The problem this site posed was how to cover a long, largely helical surface in which aliphatic and aromatic side chains lie among polar and acidic ones. A partner has to bury the greasy parts without stranding the polar groups. The target was the flagellar secretion chaperone FliS from Eubacteriales, and the binder was an 88-residue helical minibinder. The structures and binding effects described here are model predictions, so experiments might show something different.

Target sequence: MGLANPYLQYQHNAVQSANPGDLVIMLFDGLIKYLKIAINAIEENDISNSNNALVRSQDIIDYLNNTLDMQFELSRNLSSLYDFMKGQLISANIKKETELVEEVLGLAAEMRDTWRQALQLAKTQE

Starting binder: MPESAVAVLIKSLARAADSGDPERYREYLEVLLRLAEMQVRYAIRRARDEGDPELAREKLAEAAPYINDLRRALREVDRLEREQRRRR

In silico complex, binder last:
Amino acid sequence: MGLANPYLQYQHNAVQSANPGDLVIMLFDGLIKYLKIAINAIEENDISNSNNALVRSQDIIDYLNNTLDMQFELSRNLSSLYDFMKGQLISANIKKETELVEEVLGLAAEMRDTWRQALQLAKTQE
Amino acid sequence: MPESAVAVLIKSLARAADSGDPERYREYLEVLLRLAEMQVRYAIRRARDEGDPELAREKLAEAAPYINDLRRALREVDRLEREQRRRR
Repeated sequence: MGLANPYLQYQHNAVQSANPGDLVIMLFDGLIKYLKIAINAIEENDISNSNNALVRSQDIIDYLNNTLDMQFELSRNLSSLYDFMKGQLISANIKKETELVEEVLGLAAEMRDTWRQALQLAKTQE
Repeated sequence: MPESAVAVLIKSLARAADSGDPERYREYLEVLLRLAEMQVRYAIRRARDEGDPELAREKLAEAAPYINDLRRALREVDRLEREQRRRR
């Protein structure tokens, strides 16, 4: 096996052994981590680290998007949010602007908090 | 292939609807409504940033029936809870 994204390696193991909702939360935590790294790298004019962090962020968004079951209306709503996030991160990487990354960070945190609430409700039901 | 988080959420909503537990059903409907409203908010922002007001109008028209359905379901839950209180 070649050099794999460590975050994707971790998530592969979690998917095989854990609740799918816990995987979504871990993906959002990883996304938030890389977005913060990207903001710091842009502020320090560290082009290599900012590009790497933004590419990792896009990989996580792609993974989230690929796990959607498009037969559900909720999945179309989520895909639209993921498309927005990816577009903004591509623009942020080109322009090296923290404001665009901060916007995506806020949305990611809001989505994670919403999923956490929903999954906590599911756990208390079963 | 593991079951998606969306599938888990939708199954939990269906179970809550079948159980007659209006508080849990309300909580799930509120999550769905919050996500739909986020989608609209950011679609409008995207359309404005790209200078495409027709995109915003299209996304609102797409989302409005879904949001209206969720709001109608929330009103029905309110009605059921009021009926439960009246039986006392």

The binder's first helix lay against target F72, L74 and W115. Its second ran from the target's C-terminal end, past T114 and L81, to F84, while the third touched E73 and N77.

The first mutant, E3K + L35F, was flagged as probably far tighter than the starting design. Binder L35 had touched only target L74 and T114. The phenylalanine kept both, reached L78, M111 and W115, and made a backbone hydrogen bond to N77. Position 3 only grazed target P20 either way, so the likelier cause was the ring filling a hydrophobic pocket, although it was not tested alone. Both mutations were carried forward.

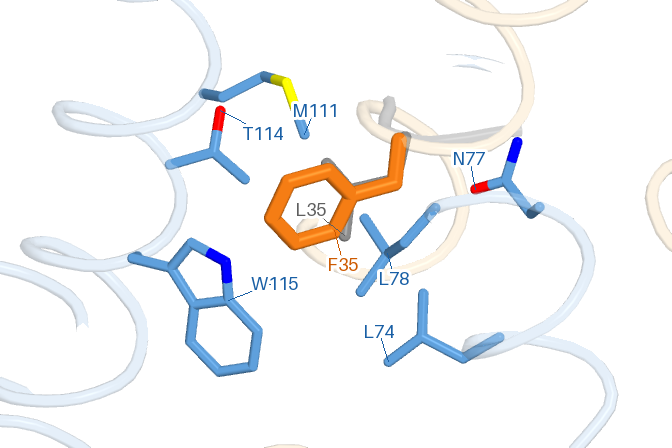
L35F among target L74, N77, L78, M111, T114 and W115, with the old side chain gray, the new one orange and the target's residues blue. Throughout, dashed lines are the polar contacts of just the one model drawn; the text follows the consensus of the predictions, so the two can differ.

With K3S + Y28L + Q39H, the predicted interaction benefited. Binder H39 gave up the glutamine's contact with target L81 but hydrogen-bonded to S80. L28 still rested on target L121 without the tyrosine's hydrogen bonds to A122 and Q125, residues that binder S12 now engaged. S3 made no lasting contact. The credit could not be divided, and all three mutations were kept.

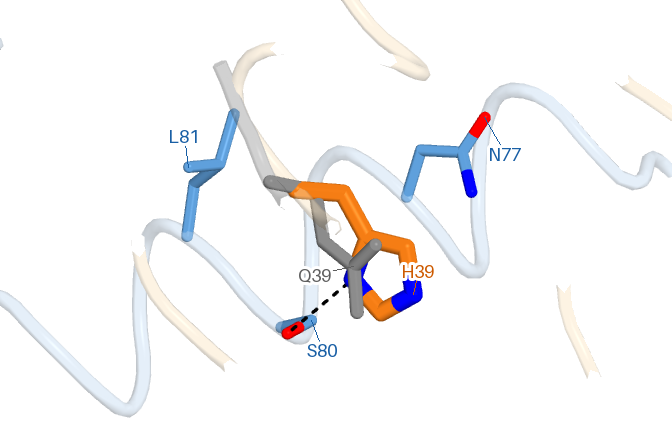
Q39H beside target N77, S80 and L81.

Set against the best design so far, R34N + A36P was predicted to bind more weakly. Binder R34 had lain along target T114 and hydrogen-bonded to Q117, whereas the shorter asparagine hardly reached T114. P36 gained packing on target N77, but proline lacks the amide hydrogen a helix needs, so either change could have hurt.

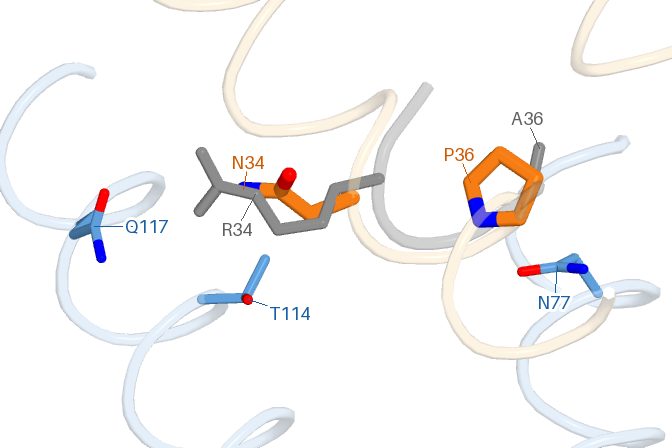
R34N and A36P with target N77, T114 and Q117.

For A5L + V8D + R41N + R45Y, the computed affinity declined. Binder L5 spread onto target P20, G21 and L119, while D8 made no stable contact. Replacing the arginines removed the salt bridges to target E110 and E103, which plausibly outweighed the extra packing.

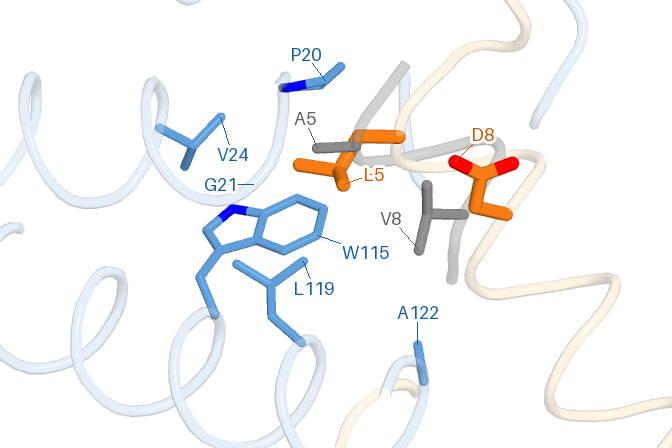
A5L and V8D near target P20, G21, V24, W115, L119 and A122.

S4R + V6I + H39Q + Y42F came out as probably looser than the best design so far. Binder R4 settled on target P20, and I6 added S75 and L78, but the neighbouring binder residues A5 and L9 lost packing. Q39 dropped the hydrogen bond to target S80, and F42 exchanged L81 for E103. The first helix may have traded one fit for another.

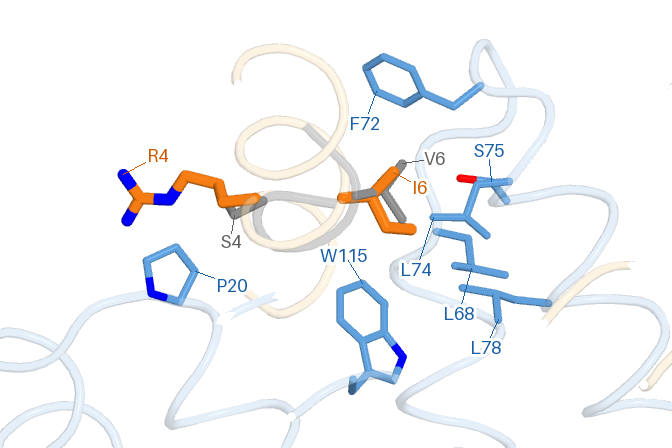
V6I and S4R with target P20, F72, L74, S75, L78 and W115.

The modelled interaction suffered badly with E27D + L32W + M38S + R45M. No reliable pose emerged, leaving only the old contacts to reason from. Binder M38 had covered target L81, E110 and T114, a span serine could hardly match. Tryptophan may also have crowded target L74, methionine could not pair with E103, and aspartate offered L121 a shorter side chain.

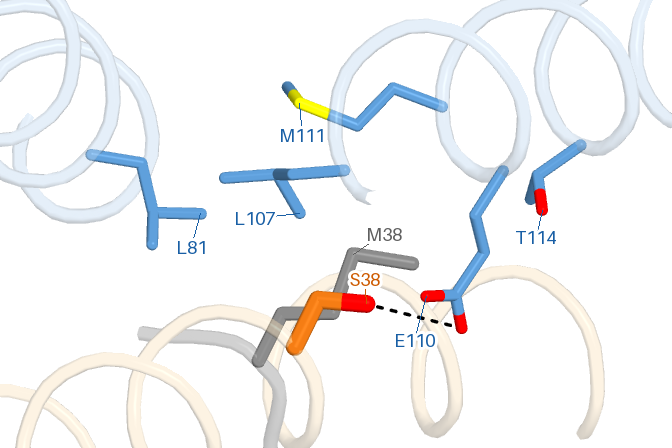
M38S with target L81, L107, E110, M111 and T114.

I10S + Y42L was predicted to bind far more weakly than the best design so far. Binder S10 still touched target F72, and L42 kept F84 and L107 while losing L81. Such modest changes in contacts did not account for the size of the drop, though both mutations left less side chain to bury against a target phenylalanine.

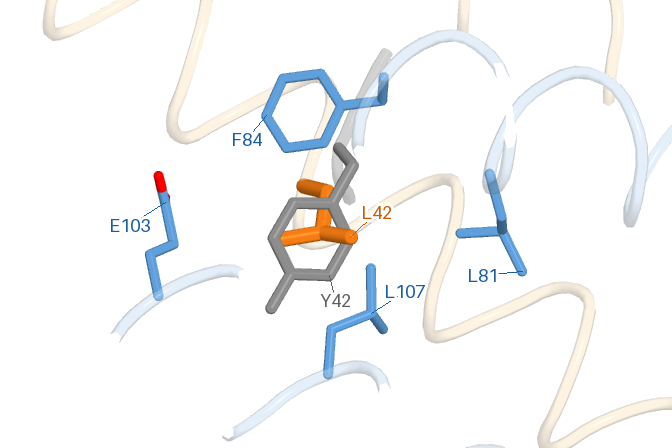
Y42L with target L81, F84, E103 and L107.

Predicted affinity fell steeply for P2A + R24M + R34V + Y42K, which could not be placed with confidence. P2 had made no stable contact, but binder R24 and R34 had hydrogen-bonded to target T124 and Q117, which methionine and valine side chains could not reproduce. Lysine also put a charge where Y42 had met the hydrophobic target residues L81, F84 and L107.

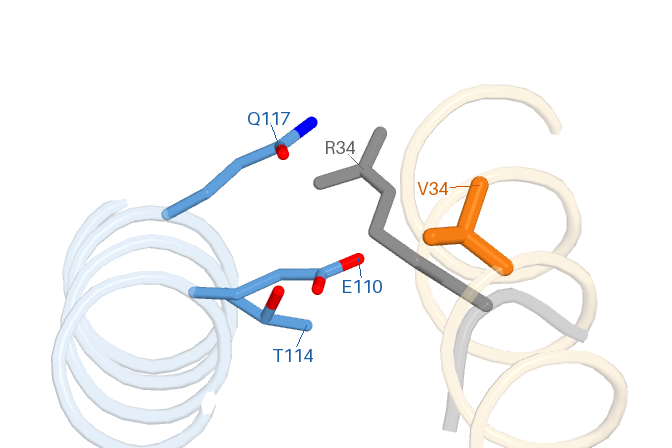
R34V near target E110, T114 and Q117, with the mutant laid onto the earlier design's pose.

P2T + S4M + S12V + H39L was flagged as probably much looser. Again the binding geometry was uncertain. Binder positions 2 and 4 had contributed little, whereas the side chains of S12 and H39 had hydrogen-bonded to target Q125 and S80. Branched, nonpolar replacements may have fitted those polar edges poorly.

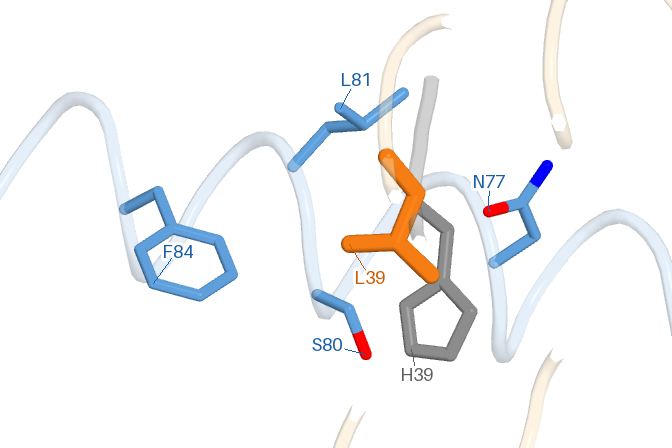
H39L with target N77, S80, L81 and F84.

With S12A + R48P + E58R + A64K, the computed interaction benefited. Binder A12 kept the packing on target A122 and the backbone hydrogen bond to Q125, so the serine hydroxyl appeared dispensable. So did the bond from binder H39 to target S80, which disappeared. P48 only brushed target Q88, and R58 and K64 made no steady contact. Binder A5, M38 and Y42 gained some packing, but the contacts gave no clear cause; helix stability or charge may have contributed. All four mutations were carried forward.

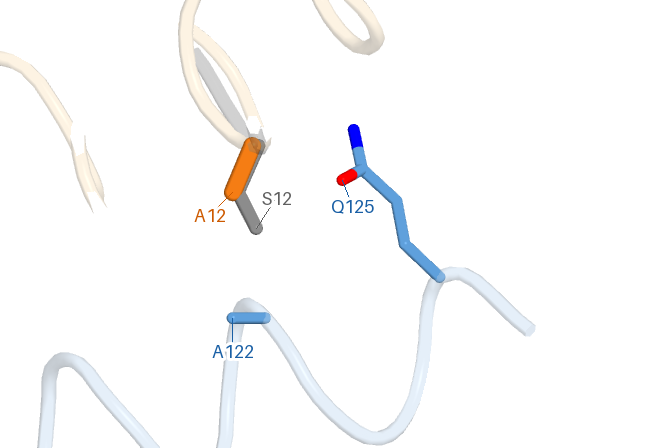
S12A beside target A122 and Q125.

Compared with this new best design so far, V8H + A12I + R24K + Y42F was expected to bind more weakly. Binder H8 only skimmed target A122, and I12 lost the backbone hydrogen bond to Q125. K24 preserved the arginine's hydrogen bonds but not its packing on target T124 and Q125. F42 kept the tyrosine's partners, so the visible damage centred on the target's C-terminal end.

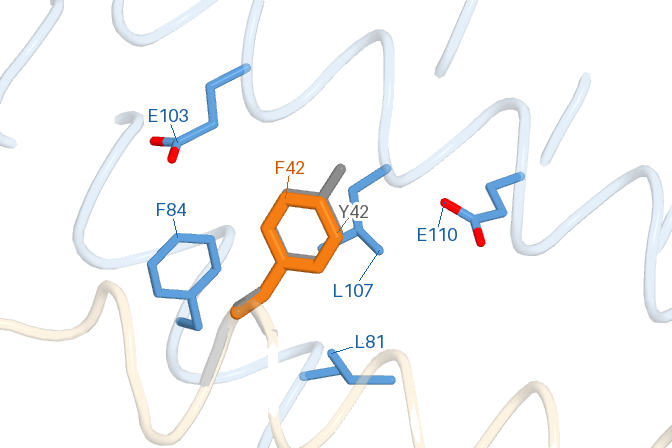
Y42F with target L81, F84, E103, L107 and E110.

For F35Y + A36L + R41N + A47V, the modelled affinity declined sharply. Binder Y35 occupied the same pocket and hydrogen-bonded to the backbone of target M111 and W115, though that may not have repaid the cost of burying a hydroxyl. N41 also lost the salt bridge to target E110. Positions 36 and 47 had little contact before or after.

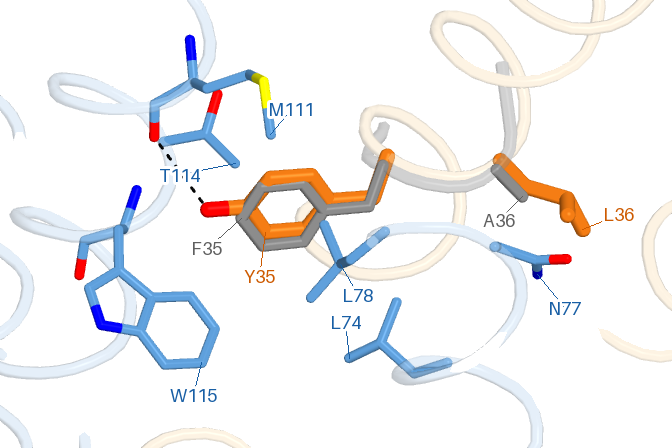
F35Y and A36L with target L74, N77, L78, M111, T114 and W115.

I44K + L55A + Y66Q was judged probably looser than the best design so far. Binder Q66 stayed on target E73 and added a hydrogen bond to N77, while positions 44 and 55 had no steady target contact in either form. Losing those hydrophobic side chains may have loosened the binder's own fold, which would fit with binder F35 slipping off target M111.

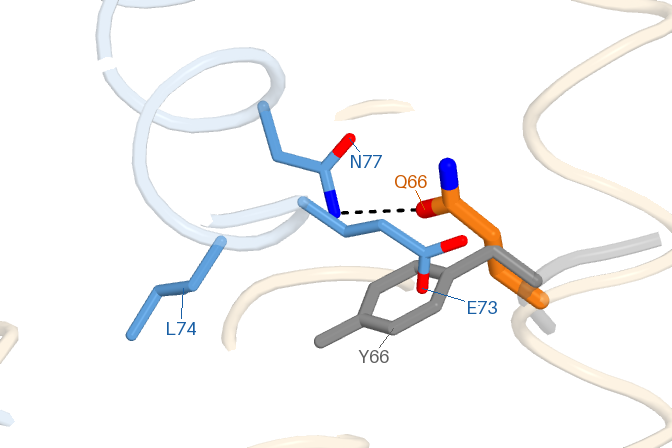
Y66Q with target E73, L74 and N77.

The predicted interaction suffered heavily with V8Q + E27D + F35H + R46F. Binder H35 put a smaller, polar ring in the hydrophobic pocket and no longer reached target M111. F46 lost the arginine's salt bridge to target E103 and its packing on F84, touching Q88 instead. D27 stayed on target L121 and Q8 made only glancing contacts, leaving positions 35 and 46 the main suspects.

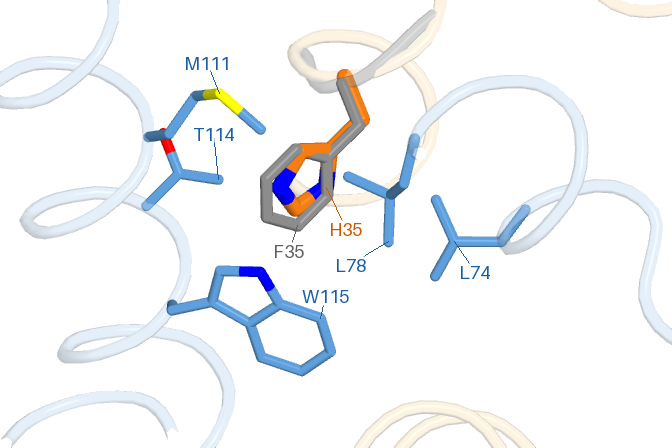
F35H among target L74, L78, M111, T114 and W115.

V31L + R46E + E62H was computed to bind more weakly than the best design so far. Binder L31 added target T114 to its contacts with Q117 and A118, and H62 found a hydrogen bond to E73. E46, however, nearly left target F84 and replaced the salt bridge to E103 with a like charge, a plausible source of the loss.

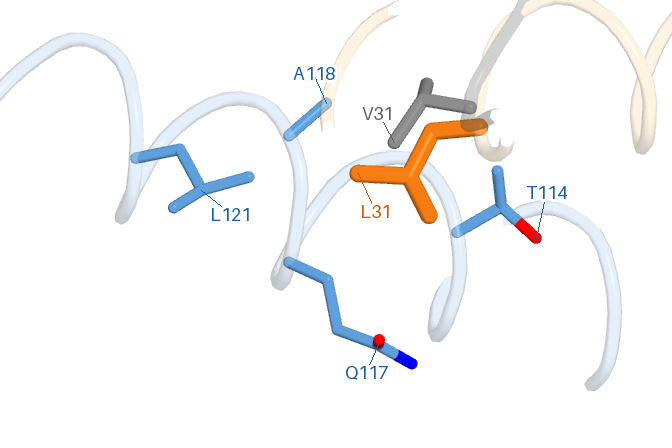
V31L with target T114, Q117, A118 and L121.

For V8I + V31L, the predicted affinity held steady. Binder I8 packed on target P20 and L119, and L31 again reached T114, while binder R34 lost its hydrogen bond to Q117. Leucine thus seemed tolerable at 31, pointing to R46E or E62H in the previous mutant. Neither V8I nor V31L was kept.

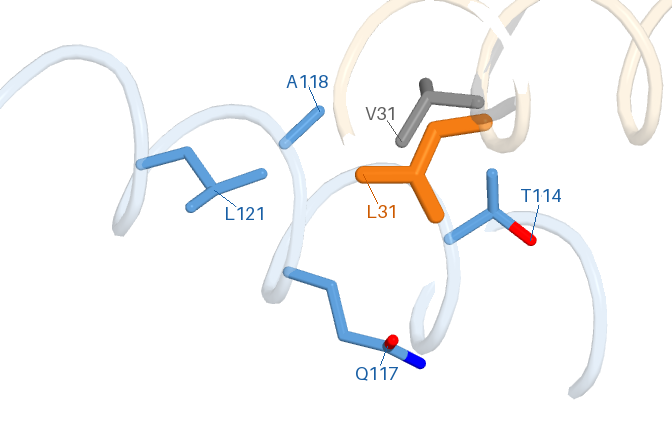
V31L, in the mutant with V8I, beside target T114, Q117, A118 and L121.

S3K + E30V was flagged as probably indistinguishable from the best design so far, and was not adopted. Binder position 3 grazed target P20 as either residue, and position 30 had no lasting contact. This supported the inference that L35F, more than E3K, had driven the first gain.

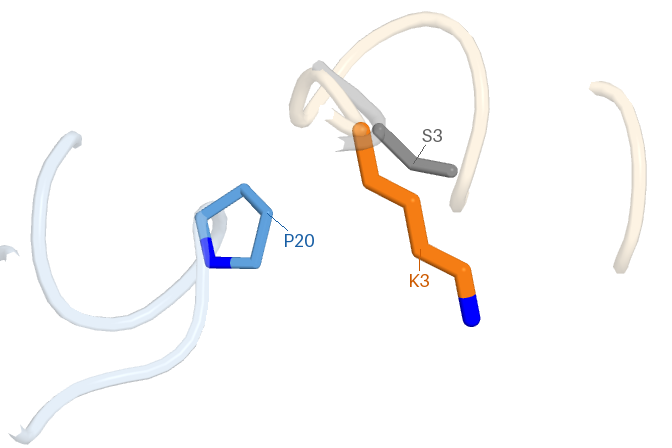
S3K near target P20.

With I10L + F35L + A36L + E37Q, the modelled interaction suffered greatly. Returning binder position 35 to leucine gave up target L78 and M111. L10 still packed on target F72, L36 gained contact with N77, and Q37 touched nothing consistently. Despite the accompanying mutations, this mirrored the first mutant and again suggested that the pocket needed the larger ring.

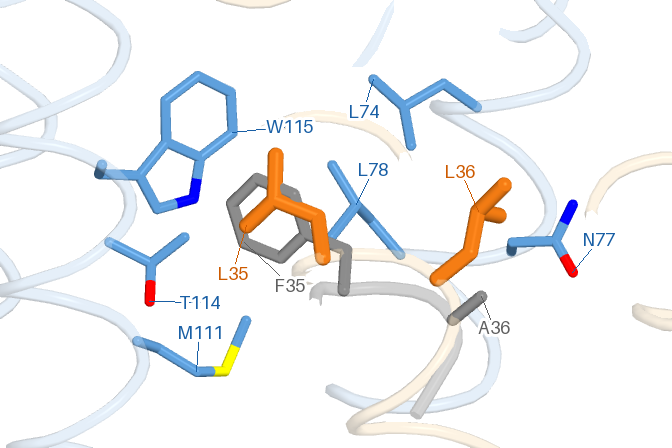
F35L and A36L with target L74, N77, L78, M111, T114 and W115.

The best design overall was the one reached with S12A + R48P + E58R + A64K. Relative to the start it carried E3S + S12A + Y28L + L35F + Q39H + R48P + E58R + A64K, and it was predicted to bind far better, with a confidently modelled interface.

Final binder: MPSSAVAVLIKALARAADSGDPERYRELLEVLLRFAEMHVRYAIRRAPDEGDPELARRKLAEAKPYINDLRRALREVDRLEREQRRRR

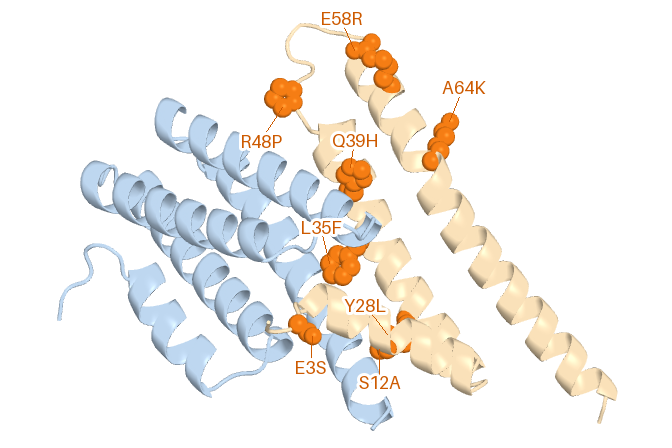
The whole final complex, with the target pale blue, the binder pale orange and the side chains that differ from the start as orange spheres.

Although no mutation was tested alone, the predictions favored a hydrophobic centre with long polar side chains at its rim. The clearest preference was for phenylalanine at binder position 35, in the pocket formed by target L74, L78, M111, T114 and W115; mutants with leucine, histidine or tyrosine there fared much worse. Beside it, the favored design had a long nonpolar M38 over target L81, L107 and M111, and Y42 against F84 and L107, where every replacement came in a poorer mutant. On the first helix, binder A5, V6, L9 and I10 covered target V24, F72 and W115, and a small residue at 12 suited A122.

At the rim, the predictions favored arginines at binder 24 and 34 for hydrogen bonds to target T124 and Q117, and at 41 and 46 for salt bridges to E110 and E103, with H39 beside N77. Binder positions 3, 30 and 31 looked more forgiving. The predictions argued against shortening those arginines or reversing their charge, putting polar groups in the central pocket, adding proline within the second helix, or stripping hydrophobic residues that may support the binder's fold.